Sequence variants of a minibinder against eukaryotic translation initiation factor 5A

The target was eukaryotic translation initiation factor 5A.

Target sequence: MADDDFTVAESGASSTFPMQCSALRKNGYVMLKGRPCKIVDMSTSKTGKHGHAKVHLVGLDIFTQKKYEDICPSTHNMNVPNVTRKDYQVIDVSDGYIGLLDDSGETREDLKVPDGDLGKEIEKKFSNGEQFVVTVMKALDEEHVVGTKVLT

Starting binder sequence: MTLEEQFEIVSEIWMEADPDDDEYINMAQFIAYLLRAMIQAEEENGENYFEYVVKEEGLYPELIKENFEFMKEFLEEYGVYDVLEFLEEFYENQ

Here is the predicted structure of the unmutated complex.
């Protein structure tokens, strides 16, 4: 019986993979409350002799740094997001967007200046004529500038 | 070295990794996912876990293609040979 259906299924299906809650570890990634998070703390408790372990997860949203928590049975699957990080040299800041240059010489202008202090820092560094790098993170369909680095 | 021992090696690597090394951490978590799928396949079917993982769990061929050489170097460095053999077979069978 041949199965010929490639389920190019749900948007983002290839951007997560399942792991049992018991297989998660601190410093790894997990989806919590629909958000891509880095695990910053976790603990396991075992209730009774039946082996019904539960895992308490604490994660920080990789984009907003908001804390999320969840408690899950150790055998239940959690989704792990594919998280990528790429550094770009800043070559323009105009009209609320950042012009970015990667190591291969390709440019992009589709990312917005982030809100808040980071965005103000980026605008200030650019207006001062500083050469610097921004870090862009991507998870699921979300992609944002999340930090700056000194150009090396 | 057992599959479970290989899983523990891989998990320790990402726990101790630089928190900003997302590619390294993601790759280690993905390798750990493959190891857990292999363990499950042996427990449930007692058969070739390459075939089980490809057919039942679905592979992420773009992720594997983009990172194959890096994953291979990682697996060789840390002695995670069951996953290395799986990936080499995956490439041959496409």
């Amino acid at each position: 019986m041949a199965d010929d259906d490639f389920t190019v299924a749900e948007s983002g299906a290839s951007s997560t993979f399942p792991m049992q809650c018991s297989a998660l570890r601190k410093n790894g990634y997990v989806m919590l409350k629909g958000r891509p998070c880095k695990i910053v703390d976790m603990s396991t408790s075992k209730t009774g002799k039946h082996g019904h372990a539960k895992v308490h997860l604490v994660g920080l949203d990789i984009f907003t740094q908001k804390k999320y928590e969840d408690i899950c049975p150790s055998t239940h699957n959690m989704n792990v997001p594919n998280v990528t990080r790429k550094d770009y040299q800043v070559i323009d800041v105009s009209d609320g967007y950042i012009g970015l240059l990667d190591d291969s010489g390709e440019t992009r202008e589709d990312l917005k200046v982030p809100d808040g202090d980071l965005g103000k820092e980026i605008e200030k560094k650019f207006s001062n004529g500083e050469q610097f790098v921004v870090t862009v993170m991507k998870a699921l369909d979300e992609e944002h500038v999340v930090g700056t680095k000194v150009l090396t | 070295m057992t599959l479970e021992e290989q899983f523990e090696i891989v998990s320790e690597i990402w726990m101790e990794a630089d928190p900003d090394d997302d590619e390294y951490i993601n790759m280690a978590q993905f390798i750990a996912y493959l190891l857990r799928a292999m363990i499950q396949a042996e427990e449930e079917n007692g058969e070739n876990y390459f075939e089980y993982v490809v057919k039942e769990e679905g592979l992420y061929p773009e992720l594997i293609k983009e990172n194959f050489e890096f994953m291979k170097e990682f697996l060789e460095e840390y002695g995670v040979y069951d996953v290395l053999e799986f990936l080499e077979e995956f490439y041959e069978n496409q």

All structures and rankings were computational predictions, and none was tested experimentally.

The first candidate introduced F7L, R36Y and L63Y into the starting binder, the initial template. Binder Phe7 had rested on target Ala23 and Arg36 had hydrogen-bonded to target Gln20, while Leu63 had no consistent partner. The candidate ranked lower, and the template was kept. Its binding pose was uncertain, and the loss could not be traced to any one mutation.

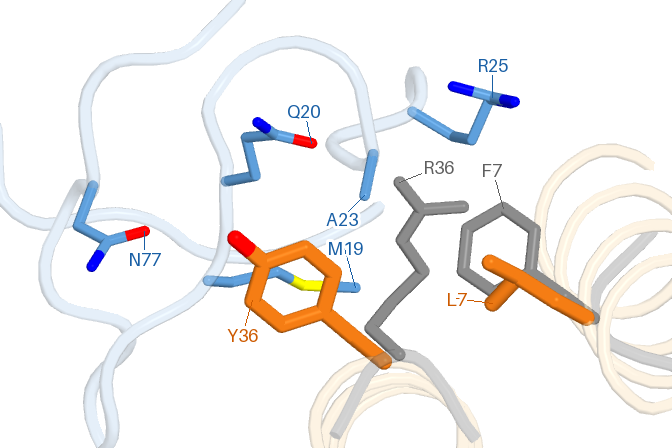
R36Y and F7L are shown near target Gln20, Ala23 and Arg25, with old side chains gray, new ones orange and target residues blue. These views use one predicted model apiece and draw its polar contacts as dashes; the text follows the consensus of the predictions, so the two can differ.

The next candidate combined Y33A, at a helix 2 tyrosine lying against target Phe17 and Pro18, with L63E, at the unengaged leucine in helix 4. It ranked far higher and became the template. Ala33 contacted target Phe17 and Met19, while Glu63 only grazed target Thr7, Val8 and Ser14. Binder Trp14 also reached target Met19, and binder Leu59 met target Phe17 and Pro18. Removing the bulky ring may have let this hydrophobic patch sit closer, although neither mutation was tested alone.

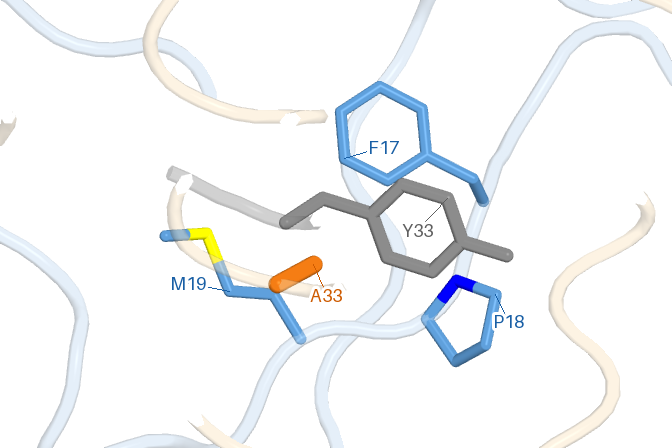
Y33A is shown with target Phe17, Pro18 and Met19.

E23P replaced a helix 2 glutamate that lay against the like-charged target Asp5. The mutation was computed to be strongly unfavorable and was dropped. No reliable complex emerged. Proline lacks an amide hydrogen and restricts the backbone, which may have cost more than any relief of charge repulsion gained.

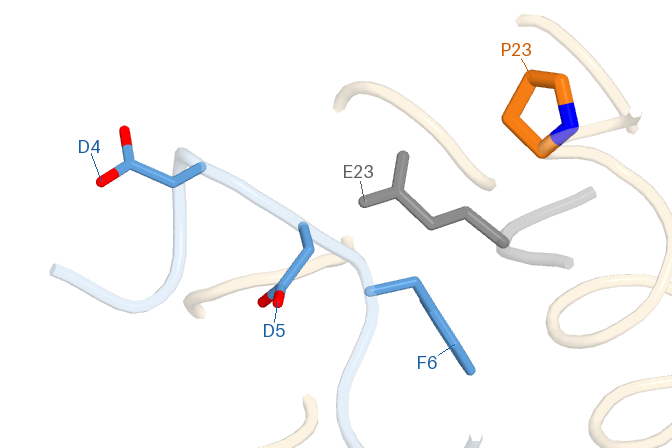
E23P is overlaid on the template's pose beside target Asp4, Asp5 and Phe6.

Q29T, L59W and I64Q were made together. Binder Gln29 had hydrogen-bonded to the backbone of target Tyr29 and touched target Phe17, Met19 and Gly28. Leu59 had covered target Phe17 and Pro18, and Ile64 had met target Val8. This candidate ranked far worse than the template and could not be placed with confidence. Threonine may have been too short for the hydrogen bond, but crowding by tryptophan or the lost isoleucine packing could also have contributed.

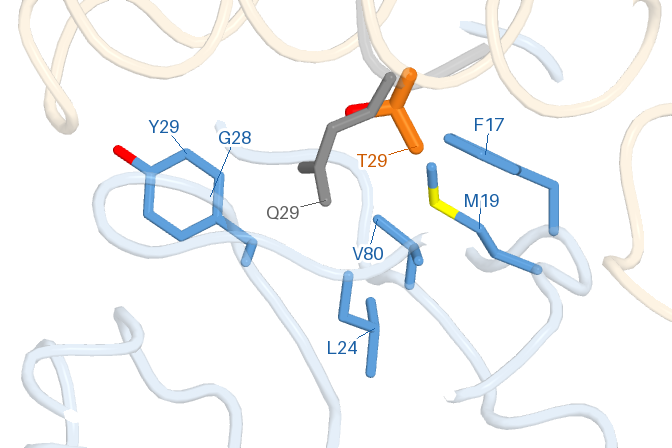
Q29T is superimposed on the template's pose near target Phe17, Met19, Gly28 and Tyr29.

Another candidate paired Q29R, at the same glutamine, with N26Y. Binder Asn26 had hydrogen-bonded to the backbone of target Pro81 and Val83 and leaned on target Asn82. The pair was predicted to diminish binding sharply and was discarded. The pose was unresolved, but both mutations replaced a compact amide with a larger group, plausibly a poor match for the target's backbone.

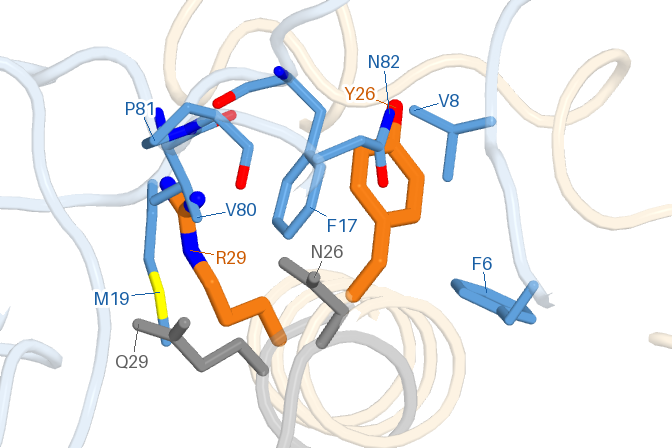
N26Y and Q29R are laid onto the template's pose with target Phe17, Met19, Pro81 and Asn82.

P19S and M27F altered a loop proline whose backbone bonded to target Lys38 and a helix 2 methionine that touched target Phe6. The result ranked far below the template. Without a dependable pose, neither a looser loop nor a poorly fitting ring could be established as the cause.

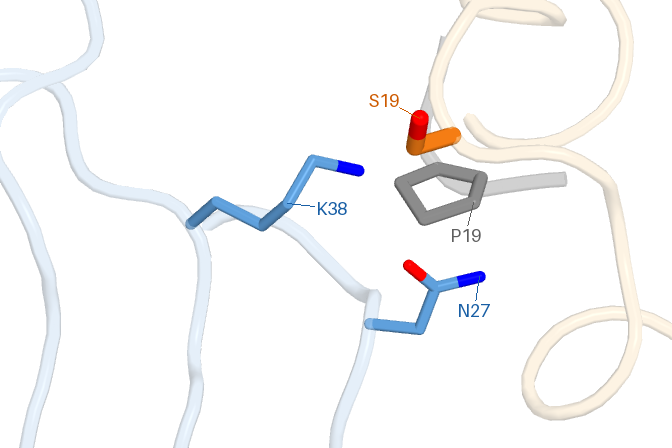
P19S is shown with target Asn27 and Lys38.

D22W replaced a helix 2 aspartate that formed a salt bridge with target Arg85, hydrogen-bonded to target Tyr29 and touched target Val83. It was expected to hurt considerably and was not retained. Trp22 spread over target Tyr29, Arg85, Thr135, Met137 and Val146, but the salt bridges from binder Glu8 to target Arg25 and from binder Asp20 to target Arg85 disappeared. Accommodating the large indole may have shifted the binder, outweighing the added packing.

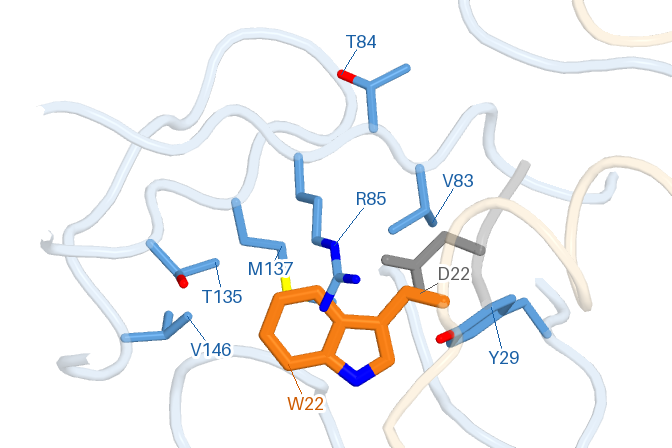
D22W is shown among target Tyr29, Arg85, Thr135, Met137 and Val146.

P19V changed the proline beside target Lys38, this time with N67Q in helix 4, where Asn67 had bonded to the backbone of target Asp5 and touched target Phe6. The candidate ranked worse than the template. Val19 preserved the backbone hydrogen bond, but Gln67 made no lasting contact, and binder Asp20 lost its salt bridge to target Arg85. The longer amide may have fitted poorly, though its effect was not isolated.

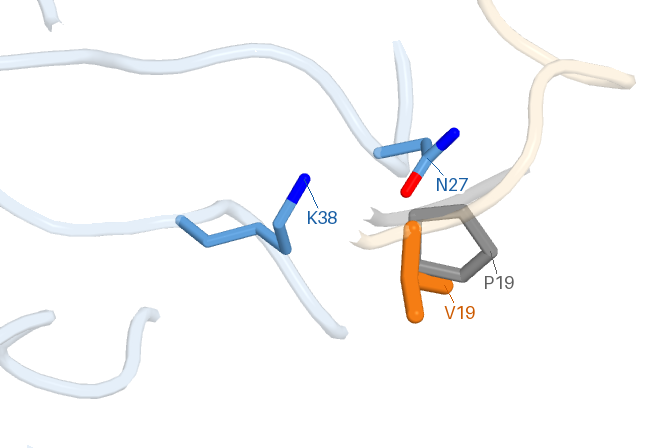
P19V is shown beside target Asn27 and Lys38.

The following candidate carried S11A, D20P and A32V. Binder Ser11 and Ala32 had only brushed target Arg25 and Met19, respectively, whereas loop residue Asp20 had held target Arg85 through packing, a salt bridge and a backbone hydrogen bond. The combination was computed to be highly unfavorable and was set aside. It gave no trustworthy pose, leaving distortion of the loop by proline as one possibility.

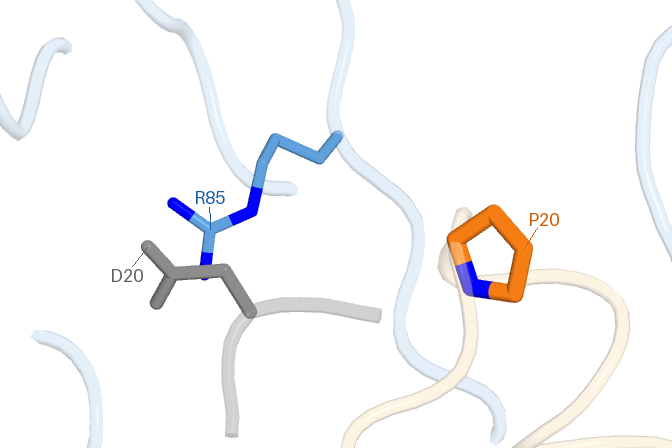
D20P is overlaid on the template's pose next to target Arg85.

I25M exchanged a helix 2 isoleucine that sat against target Tyr29. It ranked far lower, leaving the template unchanged. The complex was too uncertain for contacts to be read. Because methionine is also hydrophobic, the result suggested that the particular shape of isoleucine mattered against the aromatic ring.

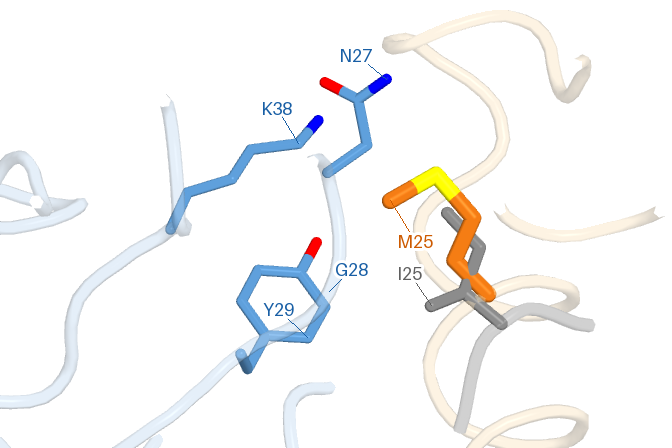
I25M is shown with target Asn27, Gly28, Tyr29 and Lys38.

M27E put a carboxylate in place of the methionine touching target Phe6. The mutation was predicted to diminish binding and was not kept. Glu27 had no stable partner, probably because a charged group suited the phenyl ring poorly. Binder Asp22 gained a salt bridge to target Lys38, but Asp20 lost its own to target Arg85, and binder Arg36 approached the like-charged target Arg25.

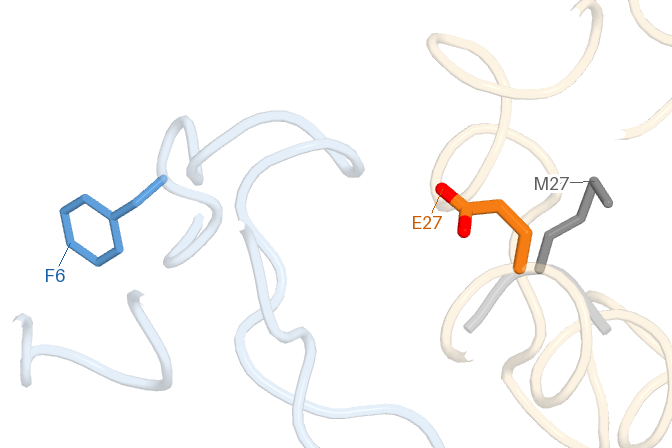
M27E is shown with target Phe6.

I25L, E57L and E63N came next. Binder Ile25 had contacted target Tyr29, Glu57 in helix 3 had hydrogen-bonded to target Asn77, and Glu63 had skimmed target Thr7, Val8 and Ser14. The set ranked lower than the template. Leu25 only grazed target Tyr29 and nearby residues, Leu57 disengaged, and Asn63 lightly met target Ala13 and Thr16. Despite new packing elsewhere, the backbones of binder Trp14 and Ala17 lost their hydrogen bonds to target Asn27, suggesting a shifted pose that no single mutation could be blamed for.

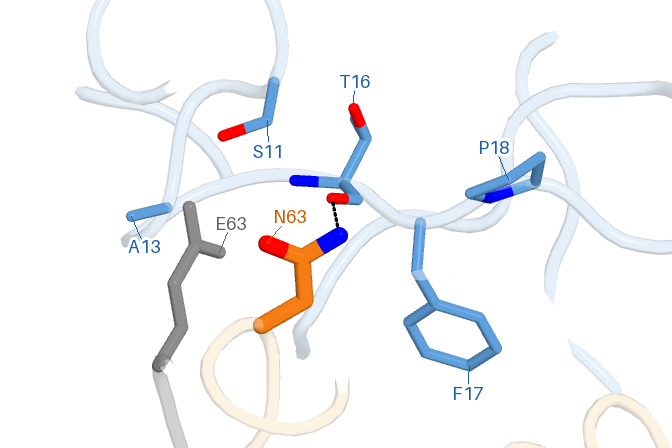
E63N is shown near target Ala13, Thr16 and Phe17, with the old binder laid onto the new pose.

M15A, D22I and E66N changed a methionine lying on target Arg25, the aspartate paired with target Arg85, and a glutamate near target Asp3. Together they were expected to hurt substantially, and none was adopted. Ile22 contacted target Tyr29, Val83, Arg85 and Met137, but Ala15 scarcely reached the target and Asn66 had no steady partner. Binder Glu8 and Asp20 lost their salt bridges. Reduced coverage of target Arg25 was as plausible a cause as the change at position 22.

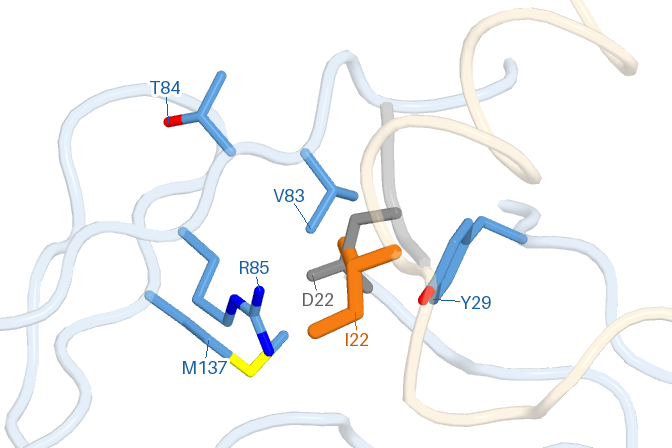
D22I is shown among target Tyr29, Val83, Arg85 and Met137.

E23S and E66D shortened the glutamates near target Asp5 and Asp3, respectively. This candidate ranked far worse, and the template stood. No credible pose was obtained, and the earlier contacts did not explain the result, since serine should have eased charge repulsion.

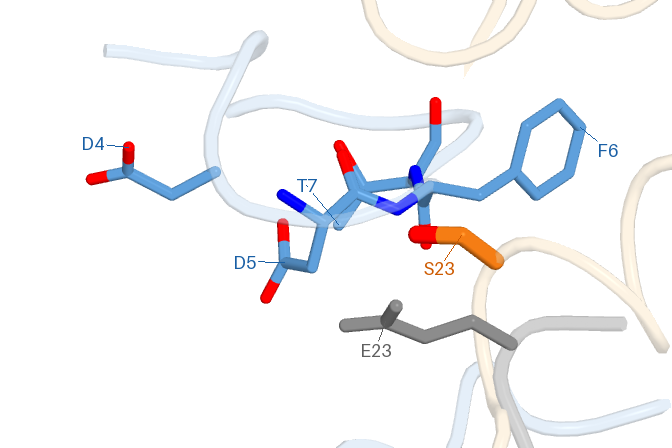
E23S is superimposed on the template's pose near target Asp4, Asp5 and Phe6.

M27Y and N67R altered two binder residues that rested on target Phe6, of which Asn67 also hydrogen-bonded to the backbone of target Asp5. The pair was computed to be unfavorable and did not enter the template. Binder Tyr27 found no consistent partner, and Arg67 only brushed target Asn82. Neither larger side chain reproduced the contacts with target Phe6, which may have left this loop of the target less well held.

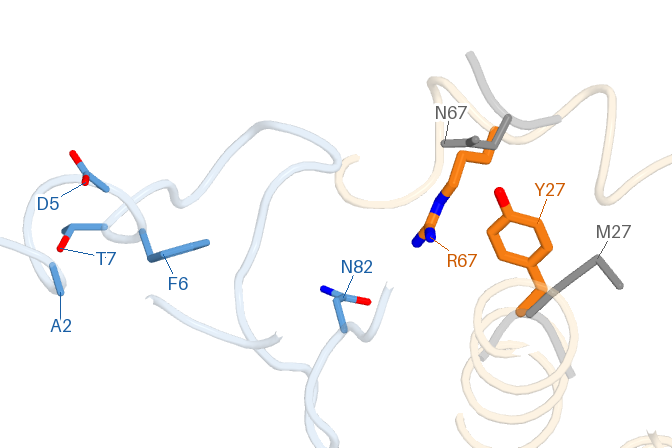
N67R and M27Y are shown with target Asp5, Phe6 and Asn82.

W14I replaced a helix 1 tryptophan that lay across target Met19, Arg25 and Asn27 and bonded to the last through its backbone. It was predicted to boost binding greatly and was carried into the template. Ile14 kept the backbone hydrogen bond but gave up the side-chain packing. Binder Ser11 settled against target Arg25 and binder Arg36 against target Ala23, while binder Gln29 lost contact with target Phe17. The smaller side chain probably let neighboring residues approach the target more closely.

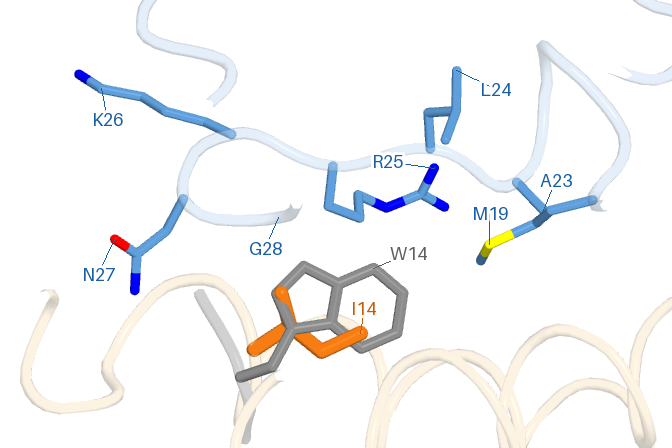
W14I is shown with target Met19, Ala23, Arg25 and Asn27.

D22V, Q40N and Y60K were then combined. Binder Asp22 had paired with target Arg85, hydrogen-bonded to target Tyr29 and touched target Val83. Gln40 in helix 2 had hydrogen-bonded to target Gln20, and binder loop residue Tyr60 had no lasting contact in this template. The candidate ranked better, and all three mutations were kept. Val22 nestled among target Tyr29, Val83, Thr84 and Arg85, Asn40 preserved the bond to target Gln20, and Lys60 added one to target Ser14. Binder Glu23, Ile25 and Gln29 gained packing, while the backbones of binder Pro19 and Asp20 lost their bonds to target Lys38 and Arg85. Compact nonpolar packing and the new lysine bond may have outweighed the lost polar contacts, although no mutation was isolated.

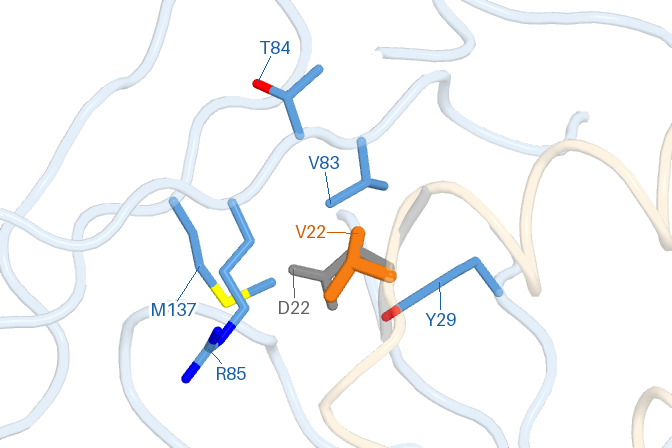
D22V is shown among target Tyr29, Val83, Thr84 and Arg85.

This candidate was the best overall. It carried W14I, D22V, Y33A, Q40N, Y60K and L63E, ranked far higher than the starting binder, and had a confidently predicted interface.

Final binder sequence: MTLEEQFEIVSEIIMEADPDDVEYINMAQFIAALLRAMINAEEENGENYFEYVVKEEGLKPEEIKENFEFMKEFLEEYGVYDVLEFLEEFYENQ

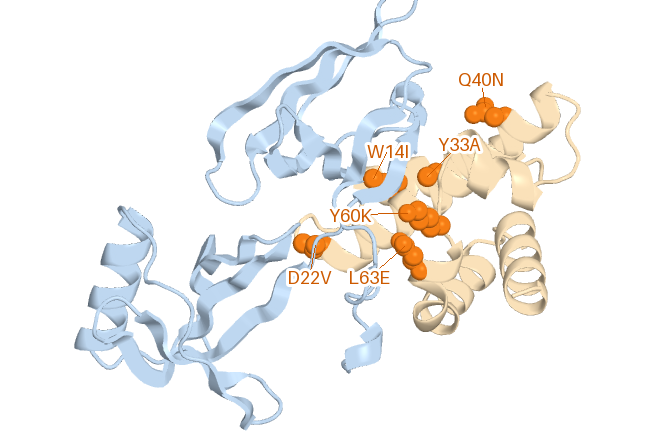
The final complex is shown with the target pale blue, the binder pale orange and the side chains that differ from the start as orange spheres.

Taken together, the predictions favored an interface built around binder helix 2. Its amides, Asn26 and Gln29, hydrogen-bonded to the target's backbone, and its branched Ile25 lay against target Tyr29. Nonpolar side chains covered two target patches, with binder Phe30, Ala33 and Leu59 around target Phe17, and binder Met27, Phe30, Ile64 and Met71 around target Phe6. At the edges, binder Phe7, Ser11 and Met15 covered target Arg25, the backbone at binder positions 14 and 17 bonded to target Asn27, and binder Asn40, Lys60, Glu63 and Asn67 supplied further hydrogen bonds.

The predictions also favored modest side chains over large rings. The clearest case was isoleucine over tryptophan at binder position 14, while alanine at 33 and valine at 22 were supported only in combination with other mutations. Single mutations argued against tryptophan at 22, proline at 23, methionine at 25 and glutamate at 27. Every candidate that replaced binder Pro19, Asp20, Asn26, Gln29 or Asn67 also ranked lower, always alongside other changes, so the predictions more tentatively favored leaving that loop and those amides intact.